# Swapping side chains on a nanobody against an archaeal protein

The starting design is a nanobody that lies along one strand of its target, a dinitrogenase iron-molybdenum cofactor biosynthesis domain-containing protein from the TACK group. All structures and outcomes here are computed, and nothing has been measured.

Target: MHKYPVSMNSFAMKIVVPLGDNNGLESTLSDHFGRSPYYAVVEVIDDKIESVDVVENPREQGLRPGEYCLRVNARYVIIKGDGGIGVKALSLFRENGVEVLRVDASTLKEAVQKFLRKEYEYFEGEGCRGVHQPSGPFYG

Starting nanobody: QVQLQESGGGLVQAGGSLRLSCAASGNTFIIPNIGWYRQAPGKEREFVAAIDILDSTKYADSVKGRFTISRDNAKNTVYLQMNSLKPEDTAVYYCASGSRRYWGQGTQVTVSS

This is the structural model for those sequences.
Amino acid sequence: MHKYPVSMNSFAMKIVVPLGDNNGLESTLSDHFGRSPYYAVVEVIDDKIESVDVVENPREQGLRPGEYCLRVNARYVIIKGDGGIGVKALSLFRENGVEVLRVDASTLKEAVQKFLRKEYEYFEGEGCRGVHQPSGPFYG
Amino acid sequence: QVQLQESGGGLVQAGGSLRLSCAASGNTFIIPNIGWYRQAPGKEREFVAAIDILDSTKYADSVKGRFTISRDNAKNTVYLQMNSLKPEDTAVYYCASGSRRYWGQGTQVTVSS
């Protein structure tokens, strides 16, 4: 049994997980980074989940979700295994040392547990462009 | 600002029971790993019980079988049910996050003979 120290050398980091709803740890993961109604800001200290803060998409406050991730000093962004991320957000993350991970998970709890177990892949693709959007009168 | 808050302490006779609660401030803020600690006067703070994100629990040997930690996710609250209390359980009880970065202010438990 350790003696409950507060370590001055604790390793802390933040990860951001796009969410489809707000149901605490049972929230579903979103299919698209930029169009998510919510984001979980997860603080990890010494390989344990310290806290989870679920926030609404910051676009309504004039801040793009990618810029928000930089503002909170995210080290990782987790997307759902078959989820998407826009080219601009992906480029911003690569330029600023934010790693994008794919995790095969349905809920926030599952995603963060898999993250801690290193059950993820690094995102290696180009991101979504308009050329891959469905043809039609509107695509938004 | 995240703060943890304990409640439920008080004075009880030996053999009695108390239920402590630990809640985080804020509707959107979740502390998935919570531990209970206690400190008697003149002693170092000691581990009592913990619950993790998967609801797995751990207990100090001195409280095993008498104390039960549990979580109510709907209320975002962690409980410590303390049964068969002994005078040796007298202490200020604190809840803390998994890294012990966040602490409550403590709640006094006094067990009389």

Numbering runs sequentially along each chain and follows no antibody scheme. In CDR1, the binder's Thr28 and Ile30 pair backbone to backbone with the target's Val54 and Val52. CDR2 reaches the target's Leu25 and the helical Gln113, while CDR3 gathers around its Glu50 and forms a salt bridge to its Glu43. Each variant is compared with the baseline, the best design so far.

## N33L

The binder's Asn33, in CDR1, hydrogen-bonds to the backbone of the target's Ile49. The predicted affinity of N33L comes out far behind the baseline's.

The model no longer settles on a complex. Leucine is similar in size but has no polar group, so the lost hydrogen bond is the likely cause.

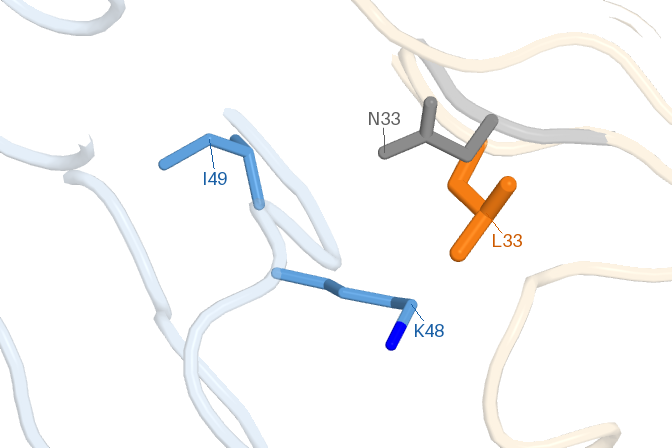
N33L beside the target's Lys48 and Ile49, with the old side chain gray, the new one orange and target residues blue. Dashes in these pictures mark polar contacts in a single prediction; the discussion ignores those that don't recur across predictions.

## G98P

The binder's Gly98, in CDR3, only grazes the target's Glu50. With G98P, the nanobody is predicted to bind more tightly, and this becomes the baseline.

Proline rests against the target's Lys48 and Glu50, and its ring probably stiffens the loop too. Elsewhere, the binder's Pro32 gains contact with the target's Val52, and its Ile53 trades packing on Leu25 for a backbone hydrogen bond to Gln113. The binder's Arg71 also comes near the target's like-charged Lys109.

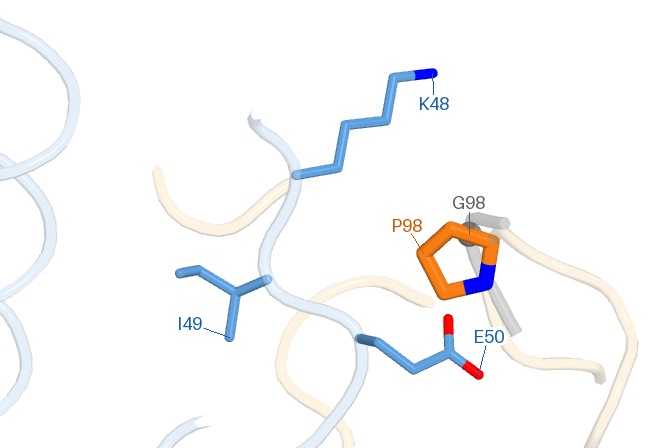
G98P with the target's Lys48, Ile49 and Glu50.

## I31R

In this baseline, Ile31 of CDR1 just brushes the target's Glu50. I31R shifts predicted binding sharply for the worse.

No reliable placement emerges, which so slight a contact does not explain. Isoleucine may support the loop's shape in a way that a long, charged side chain cannot.

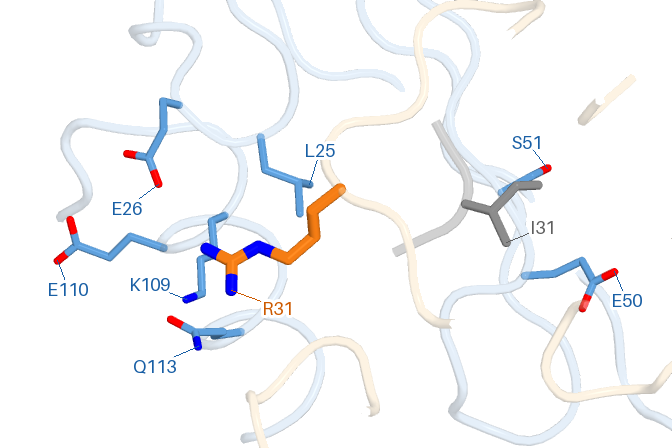
I31R laid onto the baseline's pose, with target residues including Leu25, Glu50, Ser51 and Lys109.

## T28F/P32V/N33L

Within CDR1, Thr28 pairs with the backbone of the target's Val54, Pro32 nestles among its Leu25, Ile49, Ser51 and Val52, and Asn33 bonds to its Ile49. This variant's computed affinity falls far below the baseline's.

The binding mode becomes uncertain. N33L did that alone, so we learn little about the other two swaps.

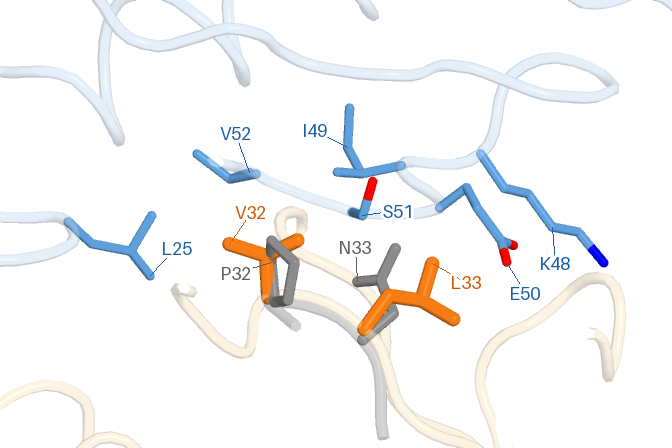
P32V and N33L with the target's Leu25 and Lys48 through Val52.

## F29M

The binder's Phe29 lies across the target's Ser51 and Asp53. The F29M nanobody is expected to bind about as tightly as the baseline, which stays in place.

Methionine keeps the Asp53 contact, while the binder's Ile31 picks up Ser51. An aromatic ring therefore seems dispensable here, given another sizeable nonpolar side chain.

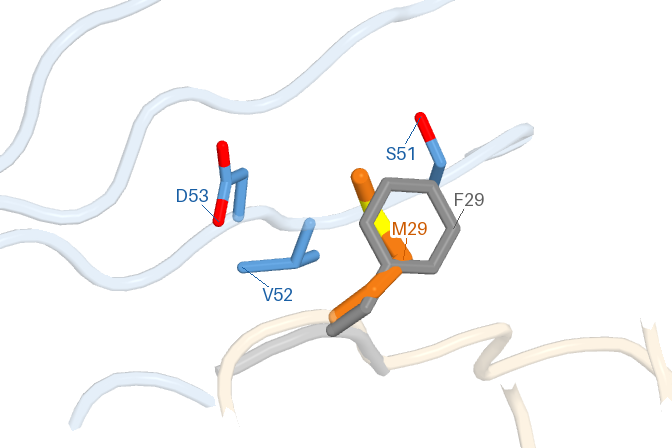
F29M with the target's Ser51, Val52 and Asp53.

## P32L/L54F/S99G

The binder's Pro32 sits between the target's Leu25 and the strand, Leu54 in CDR2 leans on Gln113, and Ser99 in CDR3 bonds to Glu50 through both backbone and side chain. Together, the swaps weaken predicted binding greatly.

The nanobody shifts. Its Phe54 reaches the target's Lys109, Gln113 and Leu116, but Leu32 retains only Ser51, and Gly99 only the backbone bond. Pairing with the target's Val54 and Val52 passes to binder residues 29 and 31, a slip of one position. Losing proline's compact fit could explain this, though no swap is isolated.

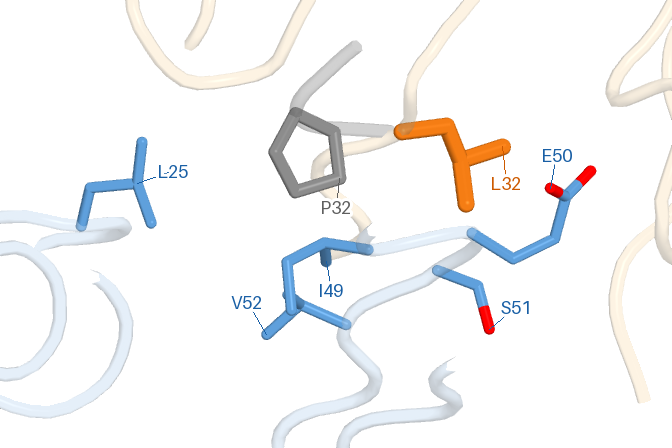
P32L with the target's Leu25 and Ile49 through Val52.

## Y102Q

Tyr102, at the end of CDR3, rests on the target's Glu50. In modelled affinity, Y102Q trails the baseline by a wide margin.

The model cannot place this variant with confidence. Tyrosine's broad, rigid ring probably provides a packing surface that flexible glutamine lacks.

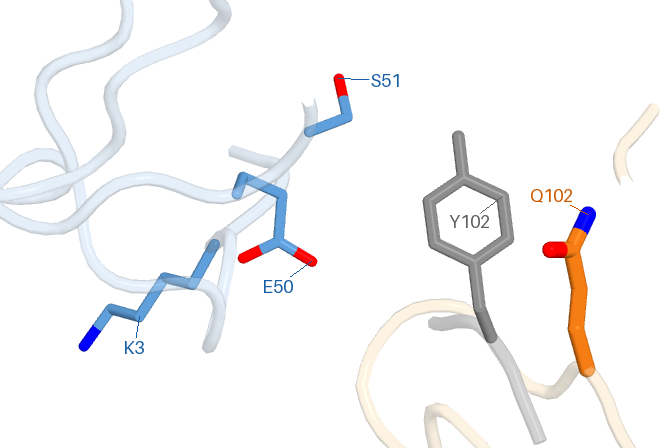
Y102Q with the target's Lys3, Glu50 and Ser51.

## T28I/P98K/S99R

The binder's Thr28 pairs with the target's Val54, Pro98 touches Lys48 and Glu50, and Ser99 hydrogen-bonds to Glu50. The resulting nanobody is predicted to be a much looser binder.

No dependable complex forms. Two long, positive side chains may crowd CDR3 near the target's Lys48, but T28I could contribute as well.

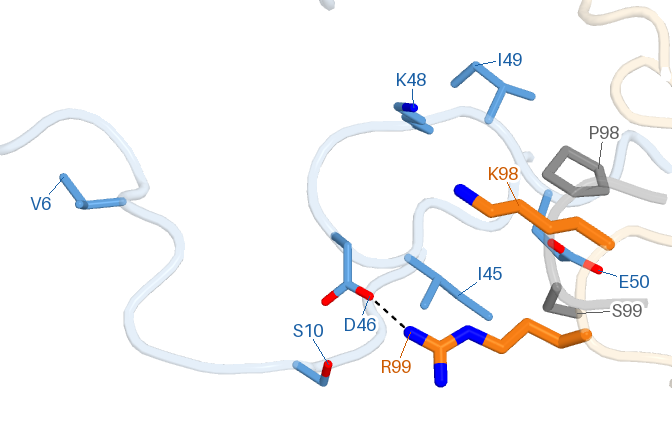
S99R and P98K with target residues including Ile45, Asp46, Lys48 and Glu50.

## I53F

Ile53 of CDR2 touches the target's Val112 and makes a backbone hydrogen bond to its Gln113. I53F moves predicted binding in a favorable direction and is carried forward.

The ring packs against the target's Ile49, Lys109, Gln113 and Leu116, apparently filling space between strand and helix. The binder's Leu54 also gains Lys109, and its Ser99 gains Ile45. The target's Lys109 loses a salt bridge with the binder's Asp55 but is also relieved of the nearby Arg71.

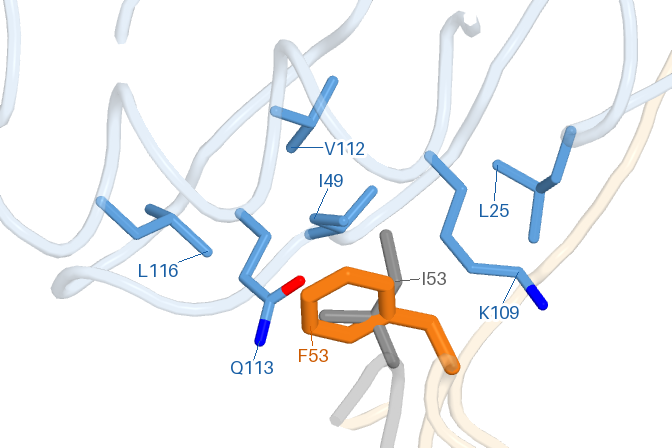
I53F with target residues including Ile49, Lys109, Gln113 and Leu116.

## T28S

The binder's Thr28 now hydrogen-bonds to the target's Asp53 as well as pairing with Val54. The predicted affinity of T28S comes out about even with the baseline's, and threonine stays.

Serine preserves both bonds and also touches Val54, suggesting that threonine's methyl group adds little.

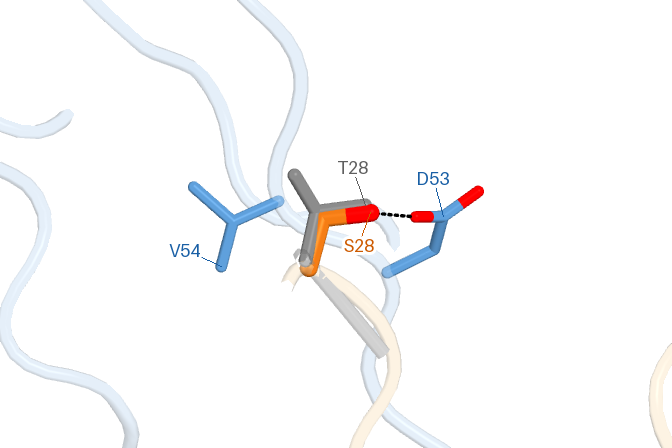
T28S with the target's Asp53 and Val54.

## T28N/I30M/S99G

The binder's Thr28 bonds to the target's Asp53 and Val54, Ile30 touches Gly24 and pairs with Val52, and Ser99 touches Ile45 and bonds to Glu50. This combination yields a tighter predicted binder and becomes the baseline.

Asn28 keeps the backbone pairing, packs against Val54 and hydrogen-bonds to the target's Asn22 in place of Asp53. Met30 keeps isoleucine's contacts. Gly99 retains only its backbone bond, but the binder's Ser97 and Arg100 gain contacts with Glu50, and Arg101 with Glu43. This comparison alone cannot apportion the credit.

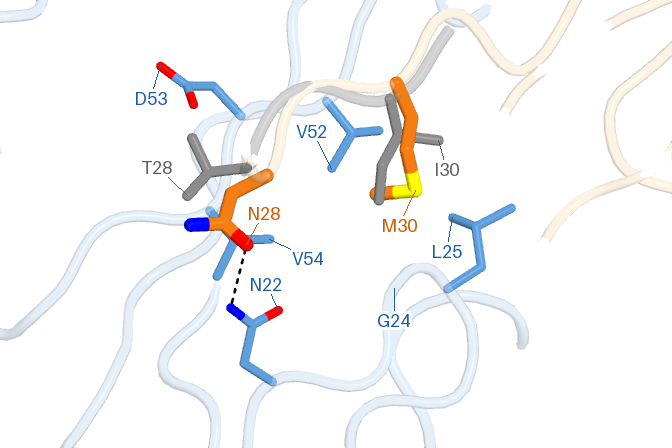
I30M and T28N with target residues including Asn22, Gly24, Val52 and Val54.

## G99S

The binder's Gly99 holds the target's Glu50 by a backbone hydrogen bond. Reversing the earlier swap with G99S leaves predicted binding about where it was, so glycine remains.

Serine recovers its side-chain bond and the Ile45 contact, while its neighbors lose their recent gains. The two arrangements seem equivalent, which points to T28N, I30M or both as the source of the previous improvement.

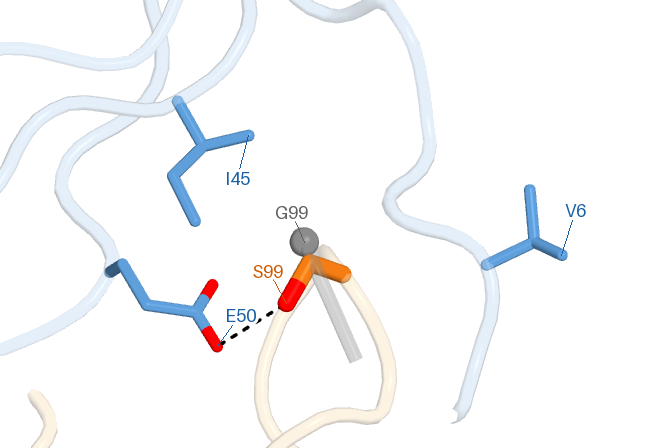
G99S with the target's Val6, Ile45 and Glu50.

## F29V/I31R/S97R

The binder's Phe29 covers the target's Ser51 and Asp53, Ile31 grazes Glu50, and Ser97 in CDR3 both touches and hydrogen-bonds to Glu50. This variant's computed affinity lands far behind the baseline's.

Its position on the target is unresolved. I31R had that effect alone, so the other swaps cannot be judged separately.

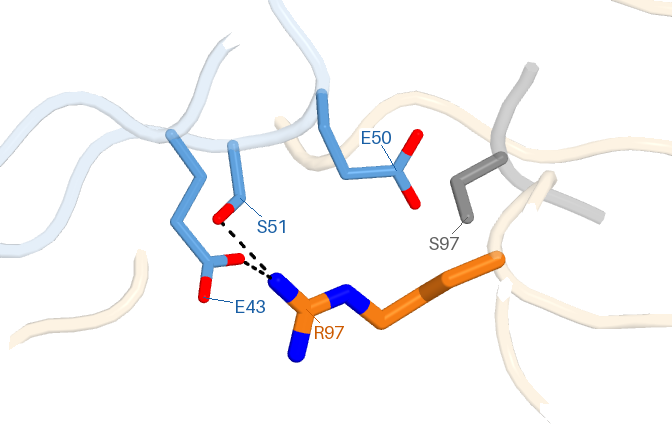
S97R with the target's Glu43, Glu50 and Ser51.

## S97D

Here only the binder's Ser97 changes, removing the hydroxyl that bonds to the target's Glu50. The S97D nanobody is expected to bind far more loosely.

The model finds no convincing pose. Aspartate is bulkier and replaces a hydrogen-bond donor with a negative charge beside a glutamate, so repulsion is a likely contributor.

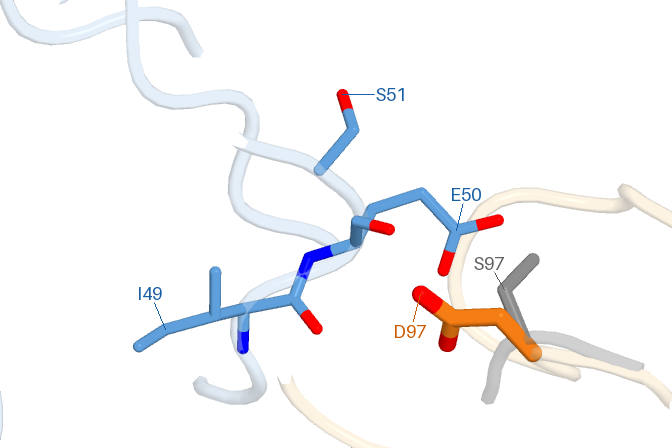
S97D laid onto the baseline's pose, with the target's Ile49, Glu50 and Ser51.

## I31N/N33F/Y102H

The binder's Ile31 skims the target's Glu50, Asn33 bonds to the Ile49 backbone, and Tyr102 lies on Glu50 and Ser51. These swaps shift modelled binding steeply downward.

Again there is no trustworthy complex. Each position has already proved sensitive to a single swap, and phenylalanine, like leucine, cannot supply asparagine's hydrogen bond. Any of the three could be responsible.

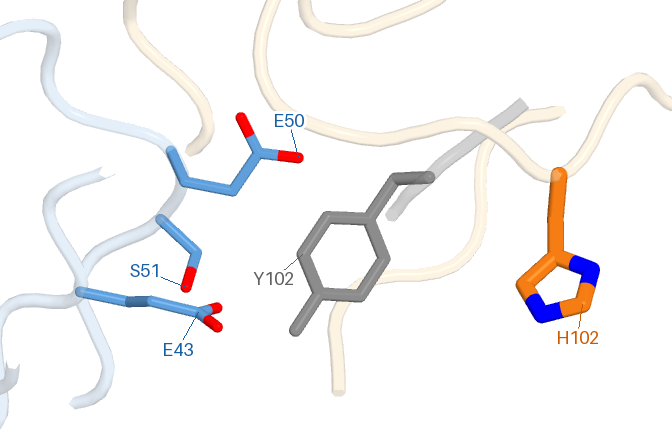
Y102H laid onto the baseline's pose, with the target's Glu43, Glu50 and Ser51.

## L54Q/P98K/R101Y

The binder's Leu54 packs against the target's Lys109 and Gln113, and Pro98 against Lys48. Arg101 in CDR3 touches Glu43 and Glu50, making a salt bridge to the first and a backbone bond to the second. The variant's predicted affinity comes out far below the baseline's.

A complex persists, but Gln54 hardly reaches the helix. Lys98 still touches the target's Lys48, now pairing like charges. Tyr101 packs on Ile45 and Glu50 without the salt bridge, and the binder's Arg100 loses its bond to Glu50. These changes plausibly add up, though their shares are unknown.

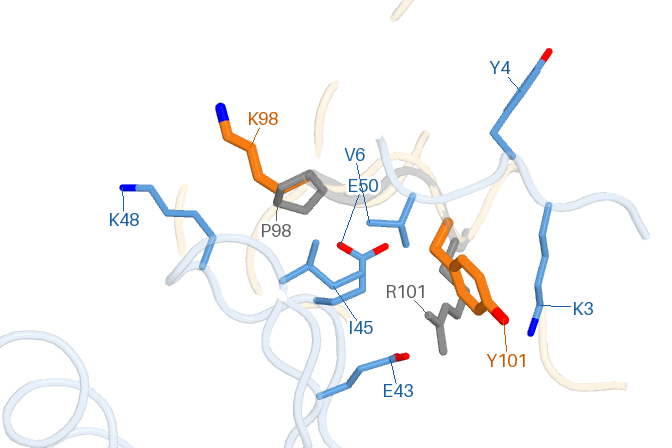
R101Y and P98K with target residues including Glu43, Ile45, Lys48 and Glu50.

## The final design

The best design carries T28N/I30M/I53F/G98P/S99G. It is predicted to bind far more tightly than the starting nanobody, with a confidently modelled interface.

Final nanobody: QVQLQESGGGLVQAGGSLRLSCAASGNNFMIPNIGWYRQAPGKEREFVAAIDFLDSTKYADSVKGRFTISRDNAKNTVYLQMNSLKPEDTAVYYCASPGRRYWGQGTQVTVSS

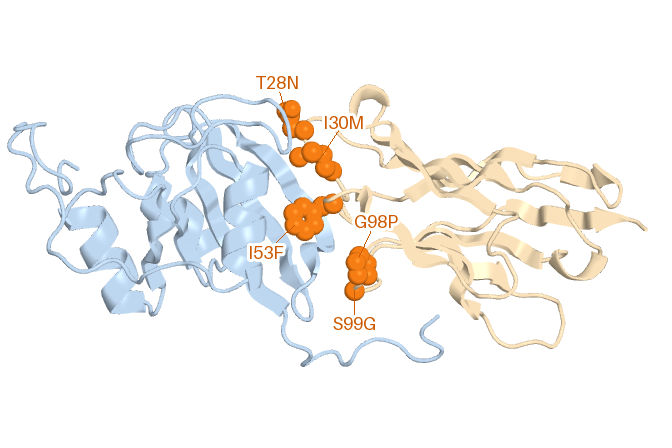
The final complex, with the target pale blue, the binder pale orange and side chains that differ from the start as orange spheres.

## What this target wants

The predictions favor a binder that follows the target's strand from Lys48 to Val54, with binder positions 28 and 30 paired to Val54 and Val52. Small polar residues suit position 28, and sizeable nonpolar ones suit 29 and 30. The models favor keeping Ile31, and Asn33 for its bond to the Ile49 backbone. Pro32 looks worth retaining, although it was only changed in combination.

Between strand and helix, the predictions prefer phenylalanine at binder position 53, with Leu54 alongside. Around the target's Glu50, they favor a small hydrogen-bond donor at 97, proline at 98, glycine or serine at 99, and tyrosine at 102. Arg101 supplies a complementary charge for the target's Glu43.

The clearest things to avoid, on these predictions, are a nonpolar residue at binder position 33, arginine at 31, an acid at 97 and glutamine in place of the ring at 102. Long positive side chains at 97 to 99 are also suspect, though that evidence comes only from combined swaps.